# Reshaping a minibinder for a Streptomyces aldehyde-activating protein

A tryptophan on a strand is the landmark of this site on a Streptomyces aldehyde-activating protein: side chains from two helices of the starting 90-residue minibinder gather around it. All structures and outcomes here come from computation, and none has been tested by experiment.

The target, possibly one domain of the protein: MVYQVQGAPDGPHLCSCRHETRISGGPAVLWLGFRKDGLTWTGPGGEPTWYATWPTLRRGFCPRCGTHLVSVADDSHMITVAGFSLDERSGTDPVGHSFRDEAAPWMTITLDDAPLAPQPASP

The starting binder: MSIIEEFAEAILEVIKAILESEELRFSYSKKDIIREANKVNKRLLELLKELGLDDEDLKLIVMHYLSFPSDKEVLVNFLKKFVEYRKKNR

Each candidate alters the template, meaning the best design so far, and is compared with it. Substitutions are always in the binder, and the residues they touch belong to the target.

## Candidate 1: F26Y, S67D, F68H, Y85W

Binder F26 rests on target G11, H13 and V95, S67 grazes M78 and T80, F68 spans a patch including L57, A73 and M78, and Y85 covers W54 and P55. What follows from exchanging the rings and adding an acid?

Result: The candidate comes out ahead in the prediction and becomes the template. Binder Y26 and W85 keep the old contacts, while D67 only skims the target. H68 covers less, but neighboring P69 gains target M78 and a backbone hydrogen bond to S76. The smaller ring may let this loop settle, though no substitution is isolated.

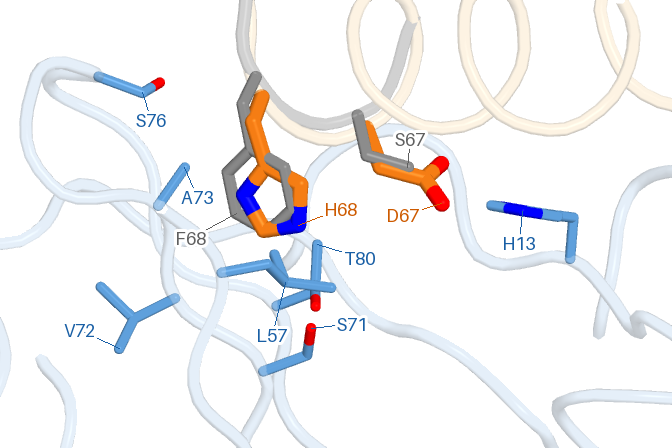
F68H and S67D near target H13, L57 and A73, with old side chains gray, new ones orange and target residues blue. Dashes in these pictures mark polar contacts in a single prediction; some don't hold up in repeat predictions, and the text doesn't count them.

## Candidate 2: Y26H, K30R, L60F, F82E

Binder Y26 lies on target G11, H13 and V95, K30 brushes F99, and L60 and F82 both meet W54. How does a mostly more polar set fare?

Result: It falls far behind in the prediction, with no reliable binding arrangement. Putting a charge against the target's tryptophan is one plausible cost.

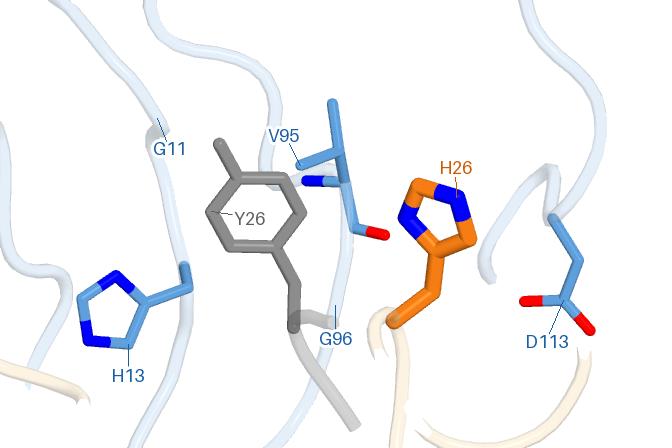
Y26H beside target G11, H13 and V95.

## Candidate 3: I33T, K59R, F78Y, K81R

Binder I33 and K59 touch target F99, and K59 forms a salt bridge with E102. Binder F78 meets W54, and K81 meets P55. Can related side chains stand in?

Result: The set is expected to reduce affinity sharply. The binder cannot be placed with confidence, so contacts offer no explanation.

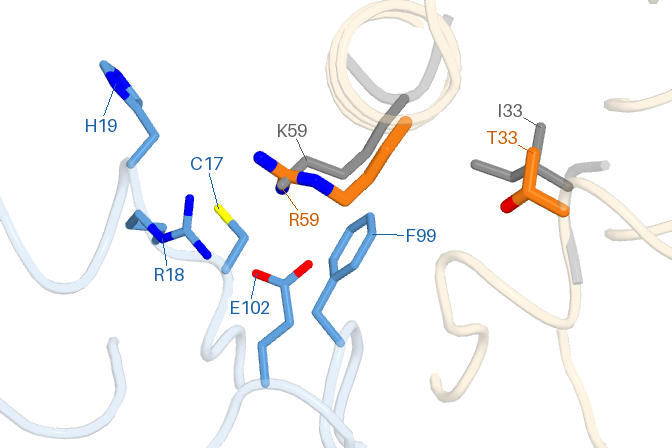
K59R and I33T near target F99 and E102.

## Candidate 4: L19M, Y26K, Y28F, L75F

Binder L19 and L75 have no steady target contacts. Y26 covers target G11, H13 and V95, and Y28 lies along S98 and F99. What does this combination do?

Result: The prediction puts it far behind. Binder F28 keeps its contacts, M19 reaches target P120, and F75 stays clear. K26 trades its packing for a salt bridge to target D113, probably a poor exchange.

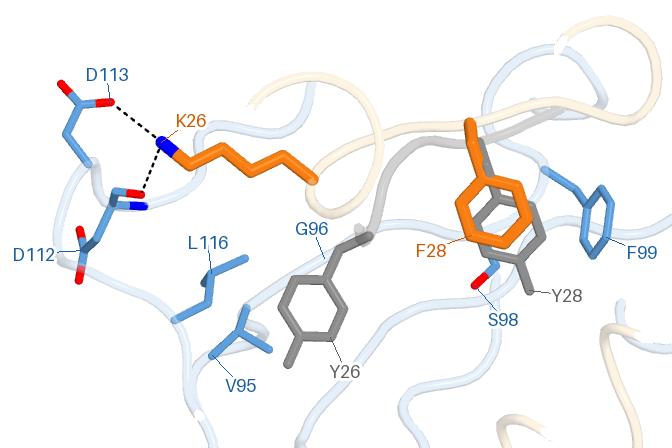
Y26K and Y28F near target V95, F99 and D113, with the old binder overlaid on the new pose.

## Candidate 5: Y26S, H68I

Binder Y26 sits against target G11, H13 and V95, and H68 against L57, S71, V72, A73 and T80. What happens without these rings?

Result: A large loss of affinity is expected. Binder S26 retains only a backbone hydrogen bond to target H97, and I68 only A73. Both loops seem to lose their grip.

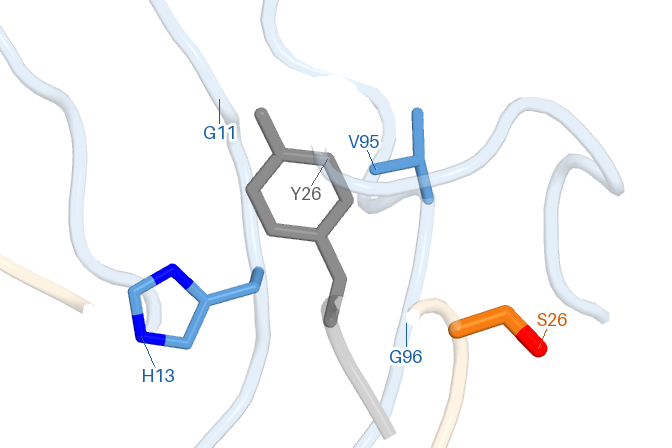
Y26S beside target G11, H13 and V95.

## Candidate 6: Y28H, L60W, M63L, F82V

Binder Y28 and M63 touch target F99, while L60, M63 and F82 touch W54. Can the bulk around these aromatics be redistributed?

Result: This version comes out far behind in the prediction and has no dependable placement. Crowding at binder position 60 or a gap at 82 could contribute.

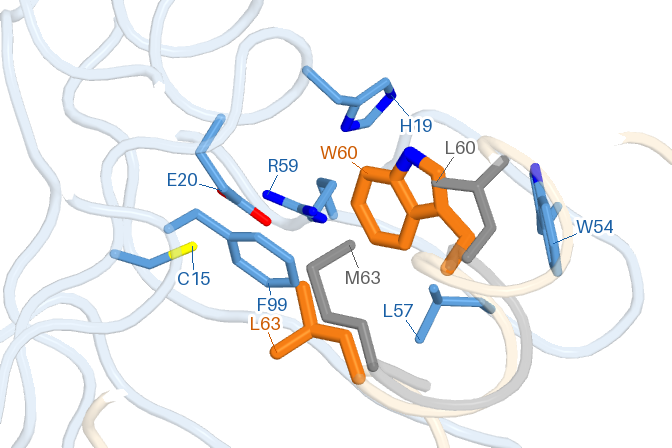
M63L and L60W near target H19, W54 and F99.

## Candidate 7: Y26I, S27K

Binder Y26 covers target G11, H13 and V95, and S27 hydrogen-bonds to the H97 backbone. How do isoleucine and lysine compare?

Result: They are expected to reduce affinity greatly. Binder I26 leaves that patch for target L116, and K27 loses the hydrogen bond. Hydrophobicity alone may not replace a flat ring.

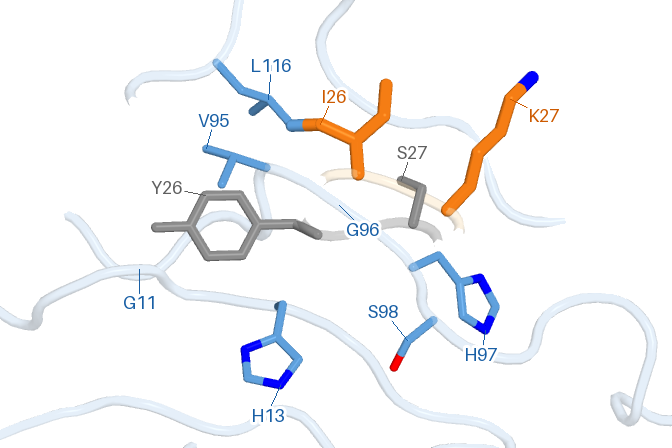
Y26I and S27K near target V95, H97 and L116.

## Candidate 8: I33T, P69I

Binder I33 touches target F99, while P69 meets M78 and hydrogen-bonds to S76 through its backbone. What do the branched replacements bring?

Result: The pair lands far behind in the prediction. Neither new residue holds a steady contact. Threonine offers less nonpolar surface, and removing proline may loosen the loop.

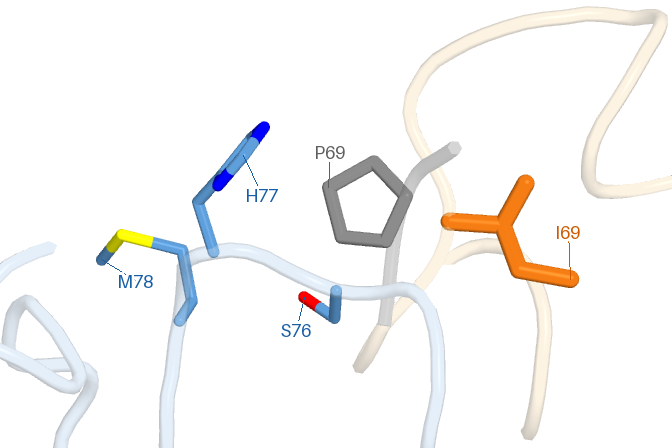
P69I beside target S76, H77 and M78.

## Candidate 9: S29I, K81A

Binder S29 grazes target F99 and D101, and K81 leans on P55. What comes of enlarging one and trimming the other?

Result: Predicted affinity is about unchanged, and the template stays. Binder I29 fits against both target residues, and A81 still reaches P55, suggesting that the lysine's charge is dispensable.

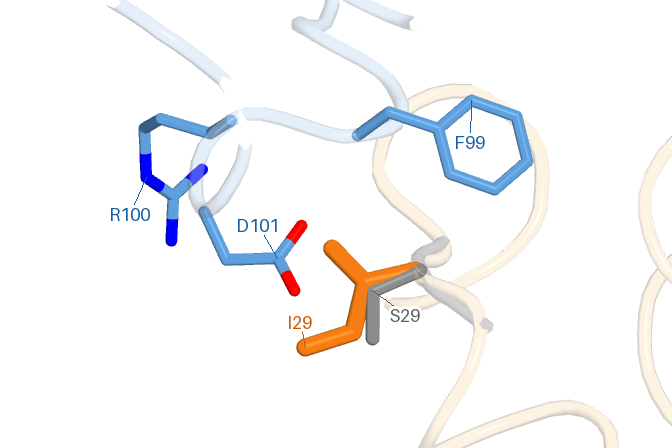
S29I beside target F99 and D101.

## Candidate 10: Y26V, F82H

Binder Y26 rests on target G11, H13 and V95, and F82 on W54. Do smaller side chains suit these places?

Result: In the prediction, the candidate comes out far behind. Binder V26 keeps just a backbone bond to target H97, while H82, M63 and H64 all lose interactions with W54. Weaker packing at both places is the likely cause.

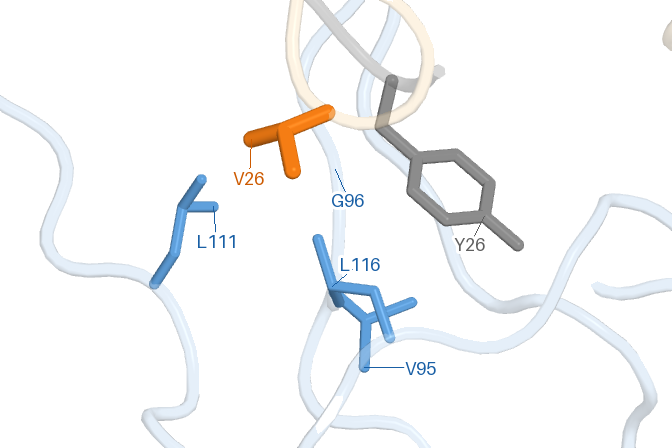
Y26V near target V95 and L116, with the old binder overlaid on the new pose.

## Candidate 11: S27A, L60F

Binder S27 hydrogen-bonds to the target's H97 backbone, and L60 touches H19 and W54. What is the effect of a more hydrophobic pair?

Result: Affinity is expected to drop steeply. Binder A27 has no hydroxyl for the bond, F60 loses target H19, and M63 loses W54. The missing bond or the larger ring could be responsible.

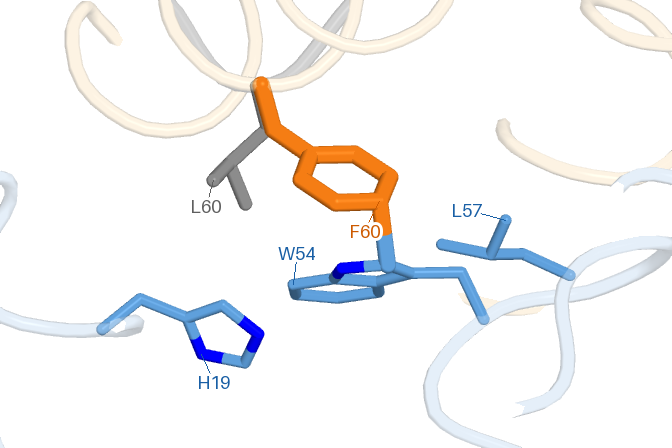
L60F beside target H19, W54 and L57.

## Candidate 12: M63W, H64I

Binder M63 touches target C17, W54 and F99. H64 lies against W54 and L57, hydrogen-bonding to the former. How does extra nonpolar surface fare?

Result: It comes out behind in the prediction. Binder W63 swaps target C17 for E20, and I64 cannot make the hydrogen bond. Binder F78 and F82 also leave W54, suggesting a disturbed cluster.

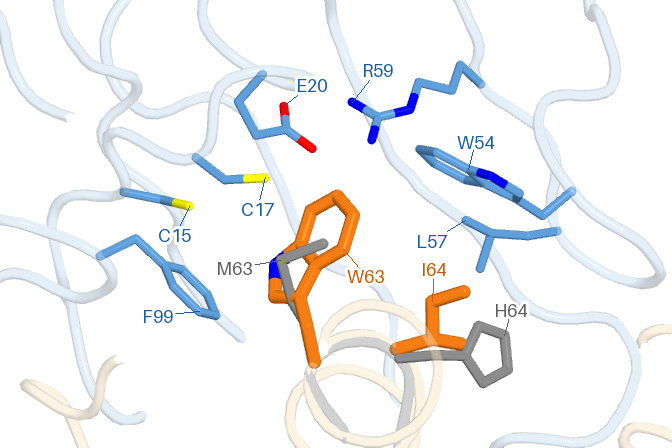
M63W and H64I near target C17, E20 and W54.

## Candidate 13: H64Y, S70V

Binder H64 contacts target W54 and L57, while S70 brushes D75. What changes with a longer ring and a nonpolar loop residue?

Result: The pair is expected to enhance affinity and is carried forward as the new template. Binder Y64 gives up the hydrogen bond to target W54 but keeps the packing, and adds hydrogen bonds to H19 and R59. V70 settles against target S76. Tyrosine's reach plausibly helps, although valine may share the credit.

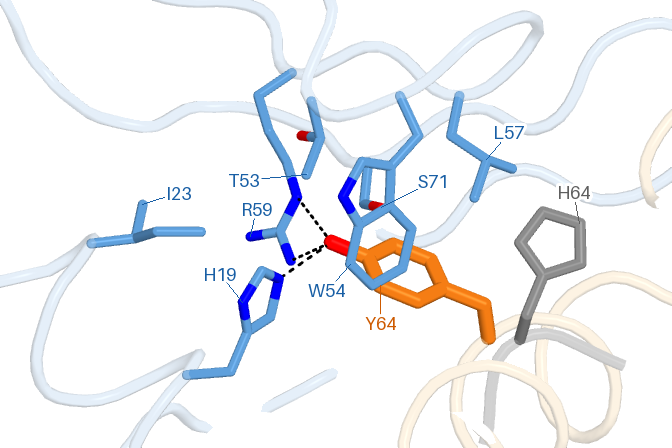
H64Y among target H19, W54, L57 and R59.

## Candidate 14: E22P, L60H

Binder E22 has no steady target partner, and L60 touches target H19 and W54. How do proline and histidine fit?

Result: The prediction is roughly level, so the template is retained. Binder P22 skims target P115, and H60 keeps leucine's contacts. Binder Y64 exchanges target H19 for a hydrogen bond to S71, perhaps an even trade.

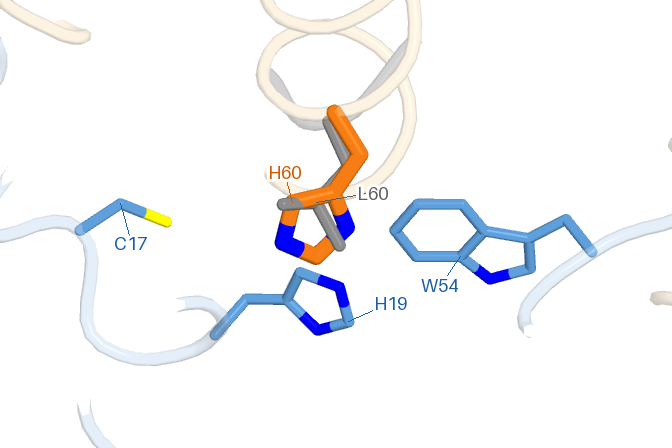
L60H beside target C17, H19 and W54.

## Candidate 15: N38E, L60H

Binder N38 makes no steady target contact, while L60 meets target H19 and W54. What does histidine do with this partner substitution?

Result: Little change in affinity is expected, and neither substitution is kept. Binder E38 stays out of contact, and H60 again holds both neighbors. A compact polar ring seems acceptable here.

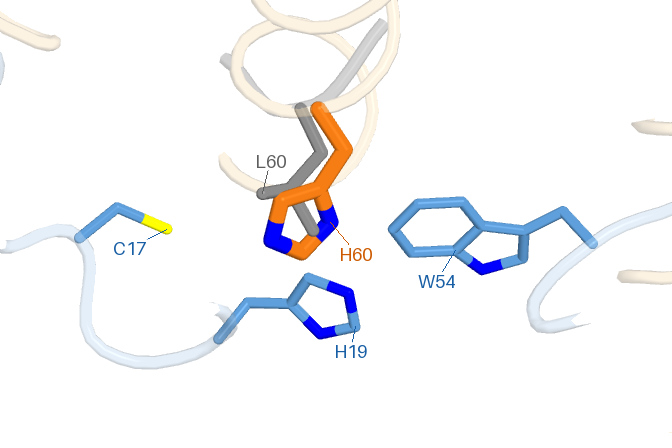
L60H near target C17, H19 and W54.

## Candidate 16: D55E, V74S

Binder D55 has no steady partner, and V74 touches target D75. Does a hydroxyl beside that acid matter?

Result: The candidate ties approximately with the template in the prediction and is set aside. Binder E55 remains uninvolved, and S74 still touches target D75, so this contact probably does not require valine.

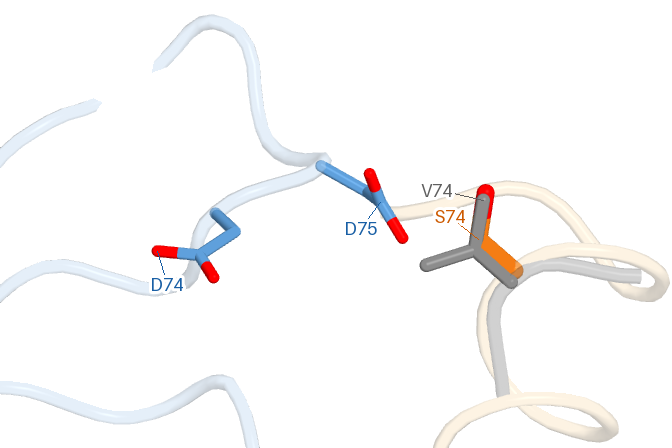
V74S beside target D74 and D75.

## Candidate 17: Y26K, S29I

Binder Y26 covers target G11, H13 and V95, and S29 brushes F99 and D101. How do these previously tried substitutions combine?

Result: They come out far behind in the prediction, without a trustworthy binding geometry. Since S29I was tolerated in candidate 9, suspicion falls on Y26K.

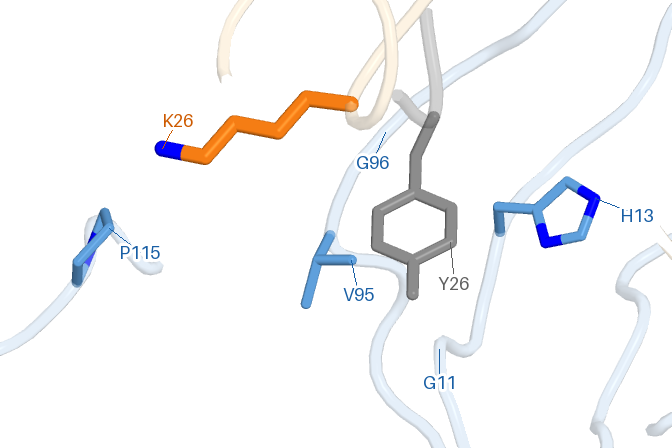
Y26K near target G11, H13 and V95, with the variant overlaid on the earlier design's pose.

## Candidate 18: Y26K, Y64H

Binder Y26 lies on target G11, H13 and V95, and Y64 bridges H19, W54, L57 and R59. What if both tyrosines go?

Result: This is expected to reduce affinity. Binder K26 keeps only a backbone bond to target H97, and H64 only L57. Lost packing probably explains the decline, but not why it is milder than in other Y26K candidates.

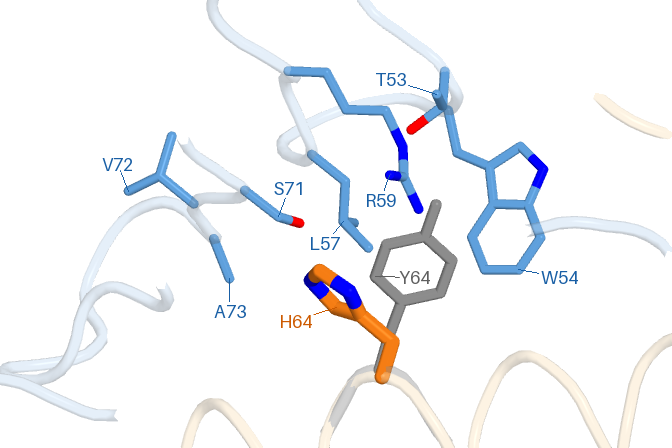
Y64H near target W54, L57 and R59.

## Candidate 19: L60E, H68E, P69Y, W85H

Binder L60 and W85 flank target W54. H68 hydrogen-bonds to target S71 and T80, and P69 rests on H77 and M78. How does a more polar interface compare?

Result: It ends up far behind in the prediction, and the binder shifts. Binder E68 hydrogen-bonds to target S71 and A73, and Y69 to D10. E60 and H85 still touch W54, but binder I33 loses F99. The new bonds may not repay the cost of burying acids.

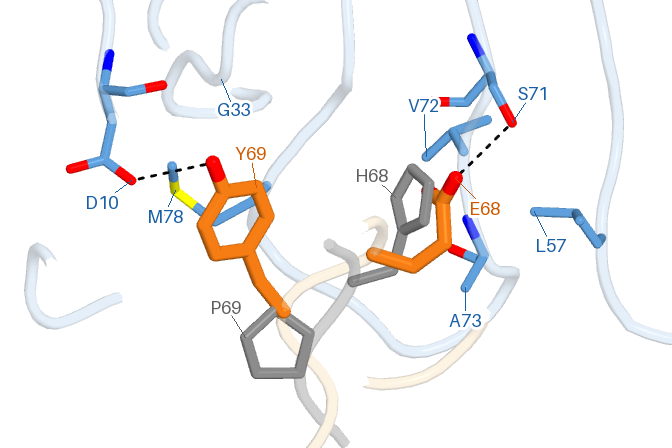
H68E and P69Y near target D10, S71 and A73.

## What the target asks of a binder

The best design is candidate 13, which carries F26Y, H64Y, S67D, F68H, S70V and Y85W. It comes out ahead of the start in the prediction, with a confidently modelled interface.

Its sequence: MSIIEEFAEAILEVIKAILESEELRYSYSKKDIIREANKVNKRLLELLKELGLDDEDLKLIVMYYLDHPVDKEVLVNFLKKFVEWRKKNR

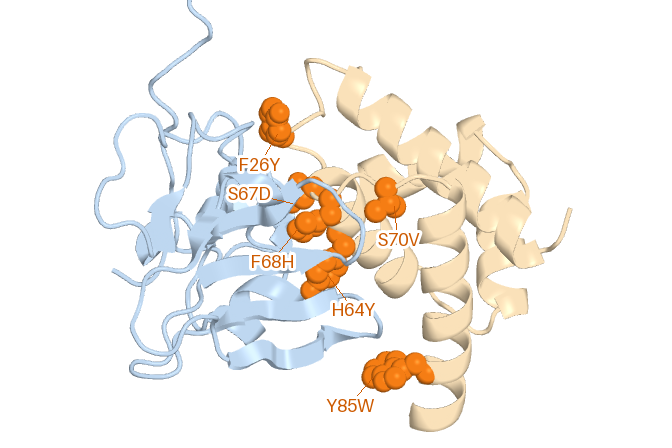
The final complex, with the target pale blue, the binder pale orange and side chains that differ from the start as orange spheres.

The predictions favor a flat, six-membered ring at binder position 26, over target G11, H13 and V95. Beside it, they favor S27 for its hydrogen bond and Y28 for backbone pairing with target F99, which binder I33, K59 and M63 also touch. K59 adds a salt bridge to target E102.

Around target W54, they favor aromatics at binder positions 78, 82 and 85, leucine or histidine at 60, and a tyrosine at 64 that reaches target H19 and R59. The loop after it does well with H68, P69 and V70 against target S71 to T80. Binder positions 29, 74 and 81 appear more forgiving.

They disfavor small, aliphatic or charged residues at binder position 26, bulky rings or an acid at 60, and replacements for S27, I33, P69 or F82. Because substitutions always came in groups, each of these preferences remains an inference.